# Antibody Fv design against a FeoA-like domain

Target sequence: MTIDQLQSGQQGIITKVNCSDDWIQRLMVLGLVEGARVEYVGAAIGGDPIEIKLFGAPMSIQRKHAGKFFVNEIQN

Starting Fv: VH: QVQLQESGAEVMKPGASVKISCKATGYTLTNEYIEWMKQRPGGGLEYIGEIDTFDGFAYYNEKFKGKATFTADTSSNTAYMQLSSLTSEDSAVYYCARNGEEGVYWGQGTTLTVSS VL: DIELTQSPATLSVTPGDSVSLSCRASQSVDDYLHWYQQKSHEPPRLLIKYASTSISGIPSRFSGSGSGTDFTLSINSVETEDFGMYFCGQDKKSPDTFGGGTKLEIK

Structure prediction before any mutation:
């Protein structure tokens, strides 16, 4: 599953990143890498952009970019 | 009401450069993505790329690298696309667009005509 | 690049008909497929995002279905204001790409 497929309050650990373009490489420099823990906080009306927490810090990303980061969901 | 207002139509000679503006009204152009599209007469849409208005990071479709350059000026709520070394193949309508809370908003389009 | 093939290229109908427009992707785009309407001399307008998600302000006669490679935009009981061009677009894999369009015209 990908980050954009999580639900509010769910956490995941990034397991795979498609690093085929500069957009994704930029997000990896910001810390969205394999092994990183993310929490899905919520989305704006219409489901985009989404808000996540990375290392406790909130950030907003477009759903199309979040969908390129694969995660394993963490139970509670 | 959220709107994107593009600059007016341009008639340019081959070899020139042009800068198309995309001004946001009804909200502040920060922390979002502005996309740019090209539509030639009778043709479909082509994605040129996009810019993150938070820090100015830009992605370009490989086809348009070296042709298009994006900037954003948050103090004027305006994003820009510069097209360089114009040829007749650059004659098209150019759109800016953004994803927002209620969907995608498009500018009205800027018609560029490049003729000798 | 992911190629999007729209069919038919032109669809001639009478107001009140129900129609379906097809978009096929050259590889899976999951649900990252969006539908746009473009009337003459106007910018495109988003109708459906993420294959089937409704957009506020778009008439309920517009609906989308499909996932992966095969997608359909359905218009139930076409109205005269619906005539124009319809495009699909994908943003699963960079660069974003669009289909060539289907023209919906009055018979």

The target was a ferrous iron transporter FeoA-like domain-containing protein from a marine sediment metagenome, possibly just one domain of it. The site comprised helical residues (D22, W23, R26, R63–H65, G67, K68), strand residues S60 and I61, and loop residues (C19, D21, A44–P49, Q62).

All structures and binding outcomes here were computed, and none was measured experimentally. Binder residues are marked HC (heavy chain) or LC (light chain) and numbered sequentially along each chain, not by an antibody scheme. Unmarked residues belong to the target. Each mutant was compared with the template, the best design up to then. The first template was the starting Fv, which had no reliably predicted binding mode.

## 1. HC N31D and LC Y32F

This mutant scored below the template. It added a negative charge to CDR-H1 and removed a hydroxyl from CDR-L1. Neither design docked convincingly, so contacts could not explain the difference.

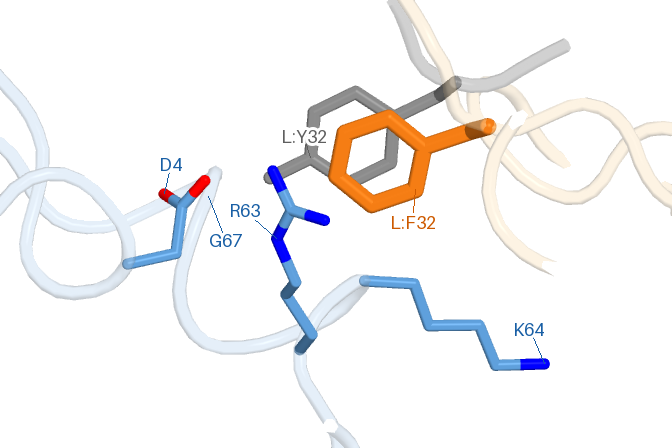
LC Y32F near D4, R63, K64 and G67, with the old side chain gray, the new one orange and target residues blue. Each close-up shows one of several predicted models, with close polar atoms joined by dashes; the text goes by what most predictions agree on, which may be fewer bonds.

## 2. HC Y33L, F57P, E101Y and LC D91E

These substitutions were expected to hurt binding. They removed two aromatic rings, added another in CDR-H3 and lengthened an acid in CDR-L3. The binding mode remained uncertain, leaving the cause unknown.

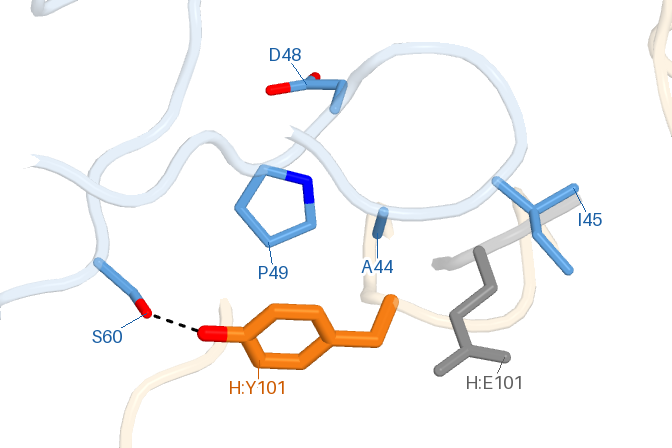
HC E101Y with target A44, I45, D48, P49 and S60.

## 3. HC E35Y and D52G

The pair was predicted to strengthen binding and became the template. A credible complex now emerged, in which HC Y35 in CDR-H1 hydrogen-bonded to Q62 and K64 and lay against the lysine. Tyrosine plausibly suited this spot by offering both a hydroxyl and a flat surface for lysine's long carbon chain. HC G52 in CDR-H2 made no lasting contact, but the two contributions were not separated.

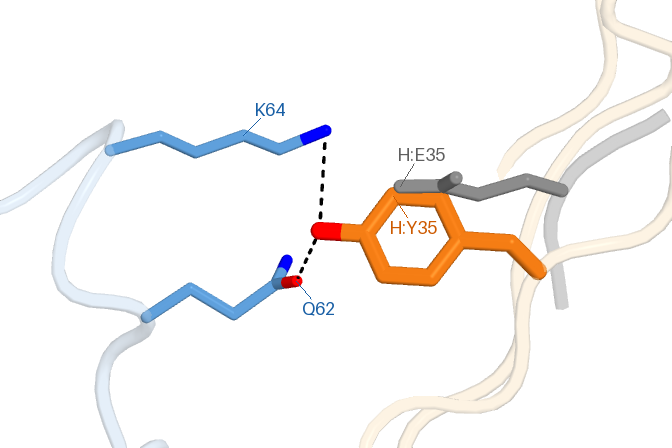
HC E35Y beside target Q62 and K64.

## 4. HC F54L and Y59F

This CDR-H2 mutant was far inferior by the score. In the template, HC F54 rested on S60 and HC Y59 on W23. With one ring and one hydroxyl gone, the Fv no longer docked reliably. Either loss could have been responsible.

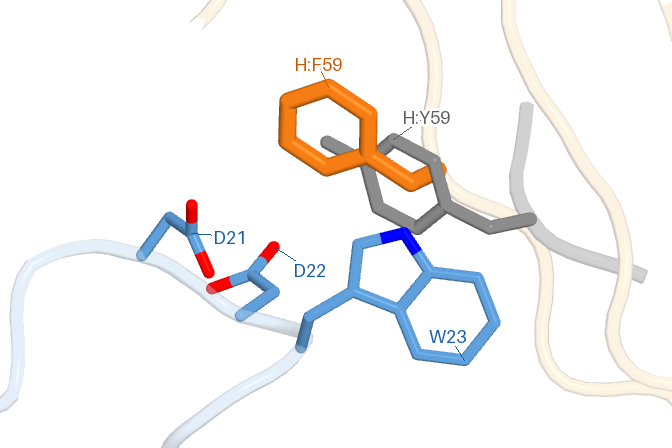
HC Y59F near target D21, D22 and W23.

## 5. HC Y33S and R98K

Together these were predicted to weaken binding greatly, and no dependable complex remained. HC Y33 had lain against W23, P49 and Q62 while hydrogen-bonding to the S60 backbone, a span too wide for serine. HC R98 in CDR-H3 had bonded to the backbone of I45 and D48. Lysine kept the charge but lacked arginine's fan of hydrogen-bond donors.

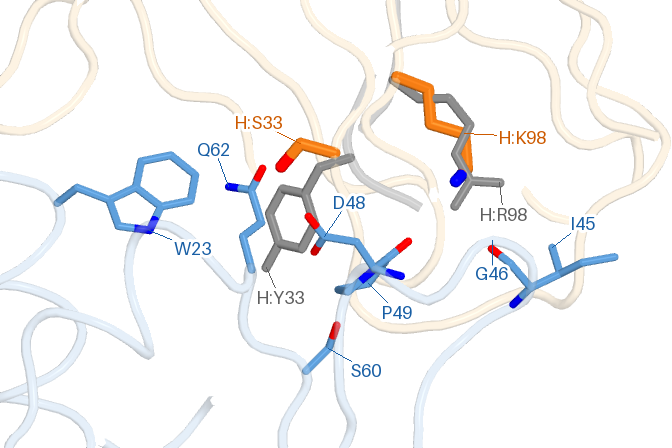
HC Y33S and R98K laid onto the template's pose, with target W23, I45, G46, D48, P49, S60 and Q62.

## 6. HC E101K

This charge reversal in CDR-H3 scored below the template. HC E101 had formed a salt bridge with R63 and a main-chain hydrogen bond with G46. The lysine paired with E51 instead, and the Fv shifted.

New contacts included HC F57 on D22, HC N99 with D48 and a salt bridge from LC D31 to R63. However, HC Y33 left P49, and HC N31 and HC F54 left S60. An acid facing R63 probably helped hold the more favorable arrangement.

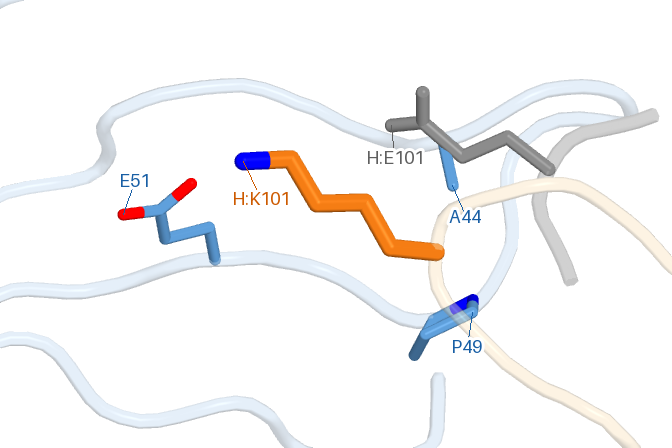
HC E101K with target A44, P49 and E51, the old binder laid onto the new pose.

## 7. HC Y59H and LC Y50T, S94H, D96E

This set was expected to hurt considerably, and the binding mode became uncertain. HC Y59 had rested on W23, while LC Y50 only grazed K64. In CDR-L3, LC S94 had hydrogen-bonded to D21 and LC D96 had formed a salt bridge with K64. A smaller ring at W23, crowding at D21 or an overlong acid at K64 could each have contributed.

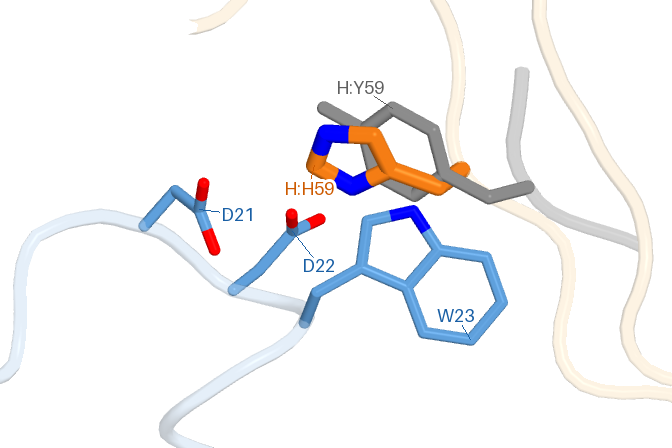
HC Y59H alongside target D21, D22 and W23.

## 8. HC E50D and N99R

The mutant scored far below the template and lacked a trustworthy pose. HC E50 in CDR-H2 had touched W23, hydrogen-bonded to Q62 and paired with K64, and the shorter aspartate may not have reached all three. HC N99 had sat against D48. Arginine offered a complementary charge there but was perhaps too bulky.

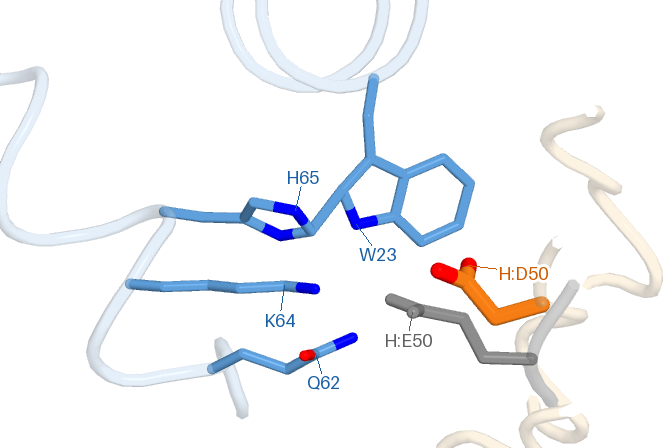
HC E50D among target W23, Q62, K64 and H65.

## 9. HC R98Y

This single substitution was predicted to weaken binding sharply. The arginine's hydrogen bonds to the I45 and D48 backbone gave way to an uncertain complex. That loop seemed to need a long side chain with several donors, which would also fit the earlier lysine mutant.

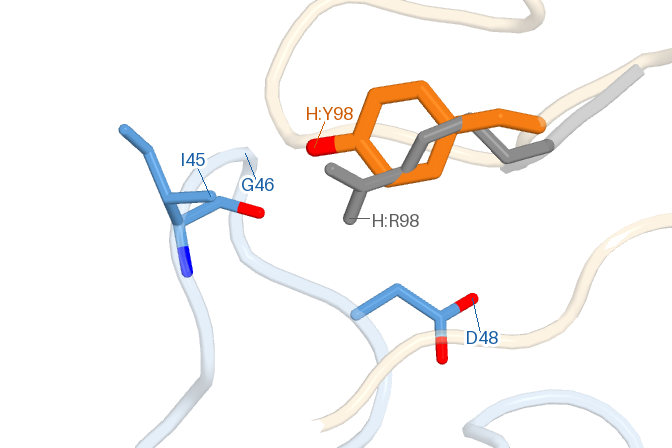
HC R98Y laid onto the template's pose, with target I45, G46 and D48.

## 10. HC E32D

Shortening this CDR-H1 acid was far superior by the score, and the mutant became the template. The glutamate had brushed I45, D48 and P49, whereas the aspartate brushed only the last two. Elsewhere, HC R98 gained packing against I45 and HC E101 against R63. The shorter side chain may have let CDR-H3 settle closer, although these modest changes did not fully explain so large a gain.

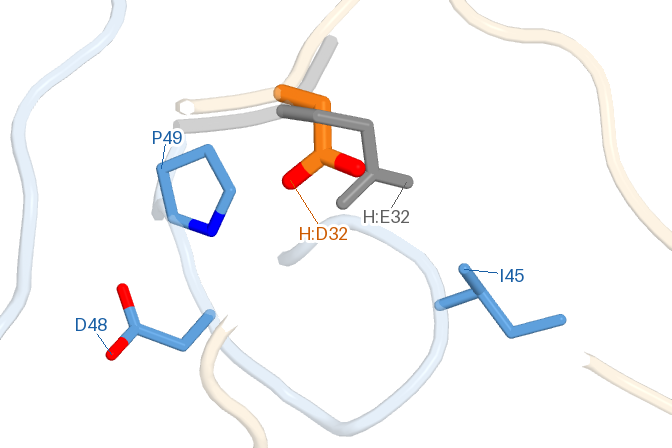
HC E32D next to target I45, D48 and P49.

## 11. HC G26A, F57S, N99L and LC S94R

The combination was expected to hurt binding badly, and docking became unreliable. HC F57 had covered W23 and R26, both good partners for an aromatic ring, and serine could not supply that surface. LC S94 had bonded through its backbone to D21, while HC G26 and HC N99 only skimmed I45 and D48, respectively. The lost ring was a plausible cause but was not tested alone.

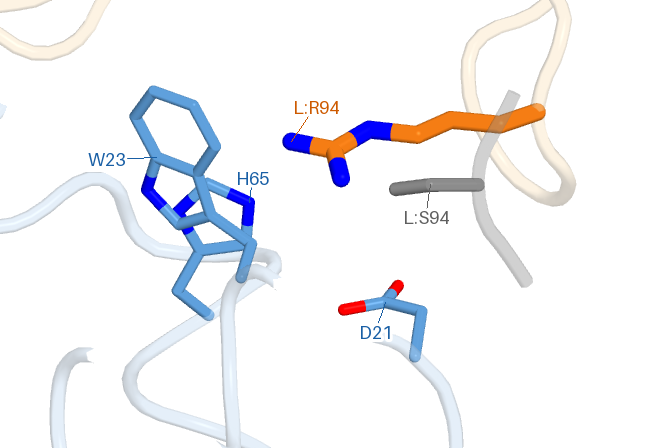
LC S94R with target D21, W23 and H65.

## 12. HC Y27F, G52D and LC K92F, S94E

This mutant scored above the template and replaced it. The restored HC D52 lay against W23 and R26 and formed a salt bridge with the arginine. LC F92 kept a backbone hydrogen bond to K68 and added packing against it, while removing a positive charge near that lysine.

LC E94 kept its backbone bond to D21, nestled against D21 and D22, and gained hydrogen bonds to the D22 and W23 backbone. Carboxylates often cap the start of a helix this way, which may have offset the repulsion from the two aspartates.

HC F27 touched I45 less than the tyrosine had, and HC N31 and HC F54 lost S60. Meanwhile, HC D32, HC Y33 and HC Y35 gained packing on P49, I61 and Q62, respectively. No single substitution could be credited.

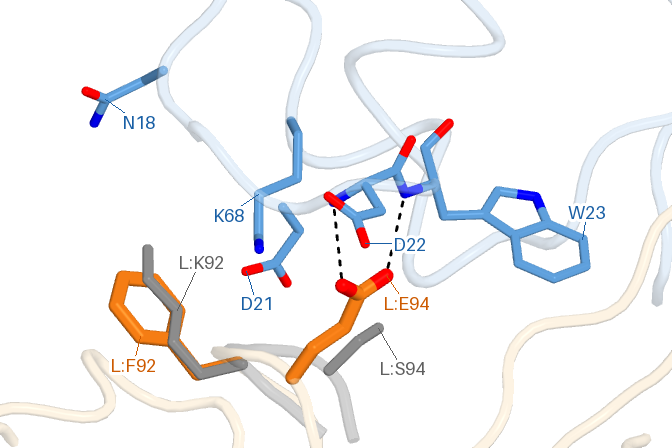
LC S94E and K92F with target N18, D21, D22, W23 and K68.

## 13. HC R98H and E101W

These CDR-H3 substitutions were far inferior by the score. HC H98 lost the arginine's hold on I45 and D48. HC W101 lay against A43, A44 and E51, giving up the glutamate's contacts with G46, G47 and R63. Contacts from HC D32 to P49, HC Y33 to S60 and HC N99 to Q62 also disappeared. The new hydrophobic surface apparently did not compensate for the lost polar anchors.

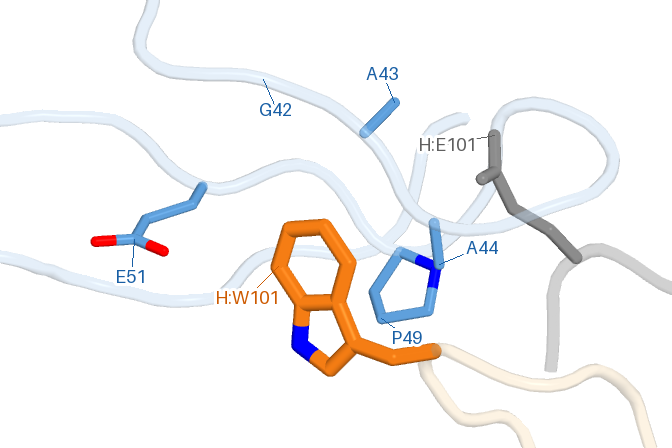
HC E101W with target G42, A43, A44, P49 and E51, the old binder laid onto the new pose.

## 14. HC D52N

This mutant scored about level with the template, which was retained. Asparagine still touched W23 but lost R26, including the salt bridge, while HC N31 regained contact with S60. The salt bridge therefore seemed dispensable, or its loss was offset at S60.

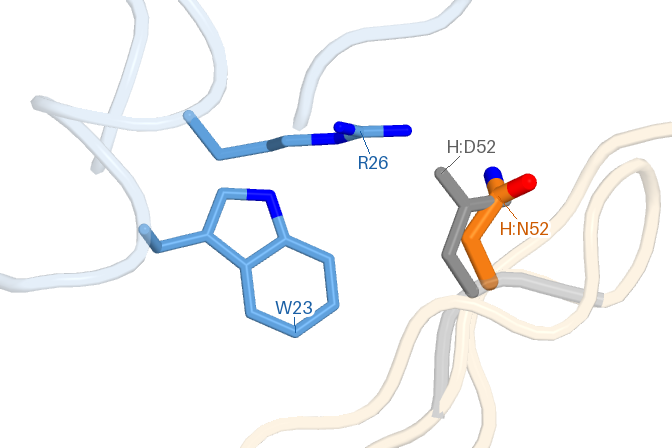
HC D52N beside target W23 and R26.

## 15. HC D32M, R98A, N99H and LC E94Y

The set was predicted to weaken binding substantially. HC A98 had no stable contact, HC M32 only grazed P49, and HC H99 lost the hydrogen bond to Q62. LC Y94 lay against D21 and W23 and bonded to H65, but gave up the bonds to the D22 and W23 backbone. HC V2 also left I45, and HC Y33 left S60. Losing the arginine probably mattered, given the result for HC R98Y alone.

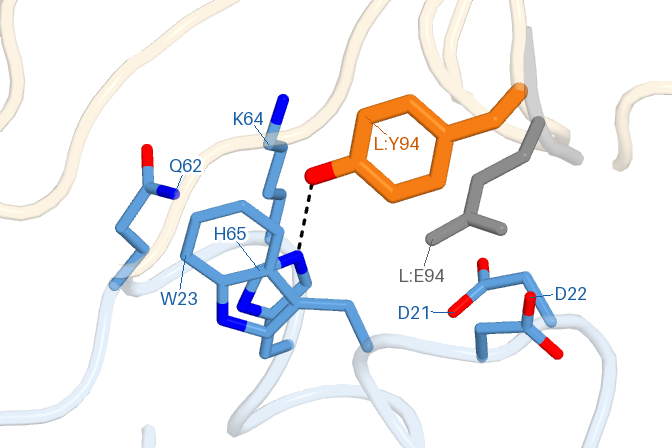
LC E94Y with target D21, D22, W23, Q62, K64 and H65.

## The resulting design

Mutant 12 was the best overall, scoring far above the start with a confidently predicted interface. It carried HC Y27F, E32D and E35Y and LC K92F and S94E, with HC D52 back to its original identity.

Final Fv: VH: QVQLQESGAEVMKPGASVKISCKATGFTLTNDYIYWMKQRPGGGLEYIGEIDTFDGFAYYNEKFKGKATFTADTSSNTAYMQLSSLTSEDSAVYYCARNGEEGVYWGQGTTLTVSS VL: DIELTQSPATLSVTPGDSVSLSCRASQSVDDYLHWYQQKSHEPPRLLIKYASTSISGIPSRFSGSGSGTDFTLSINSVETEDFGMYFCGQDFKEPDTFGGGTKLEIK

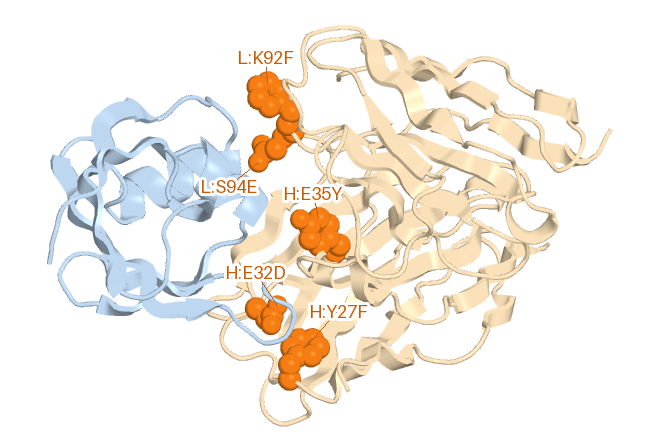
The final complex, with the target pale blue, the binder pale orange and side chains that differ from the start as orange spheres.

## What the predictions favored

The clearest preferences lay along the I45–P49 loop, where single substitutions supported arginine at HC 98 for the exposed backbone, the shorter acid at HC 32, and glutamate over lysine at HC 101, facing R63.

Other preferences rested on contacts and combined substitutions. W23 was surrounded by aromatic HC Y33, HC F57 and HC Y59. Q62 and K64 took polar partners in HC Y35 and HC E50, with HC N99 bonding to Q62 and LC D96 pairing with K64. At the edges, LC F92 lay against K68 and LC E94 met the D22–W23 backbone. HC 52 accepted aspartate or asparagine.

The predictions argued against replacing HC R98 or reversing the charge at HC 101. Less conclusively, they disfavored shrinking the rings around W23, changing the length of the acids at K64 and enlarging HC N99.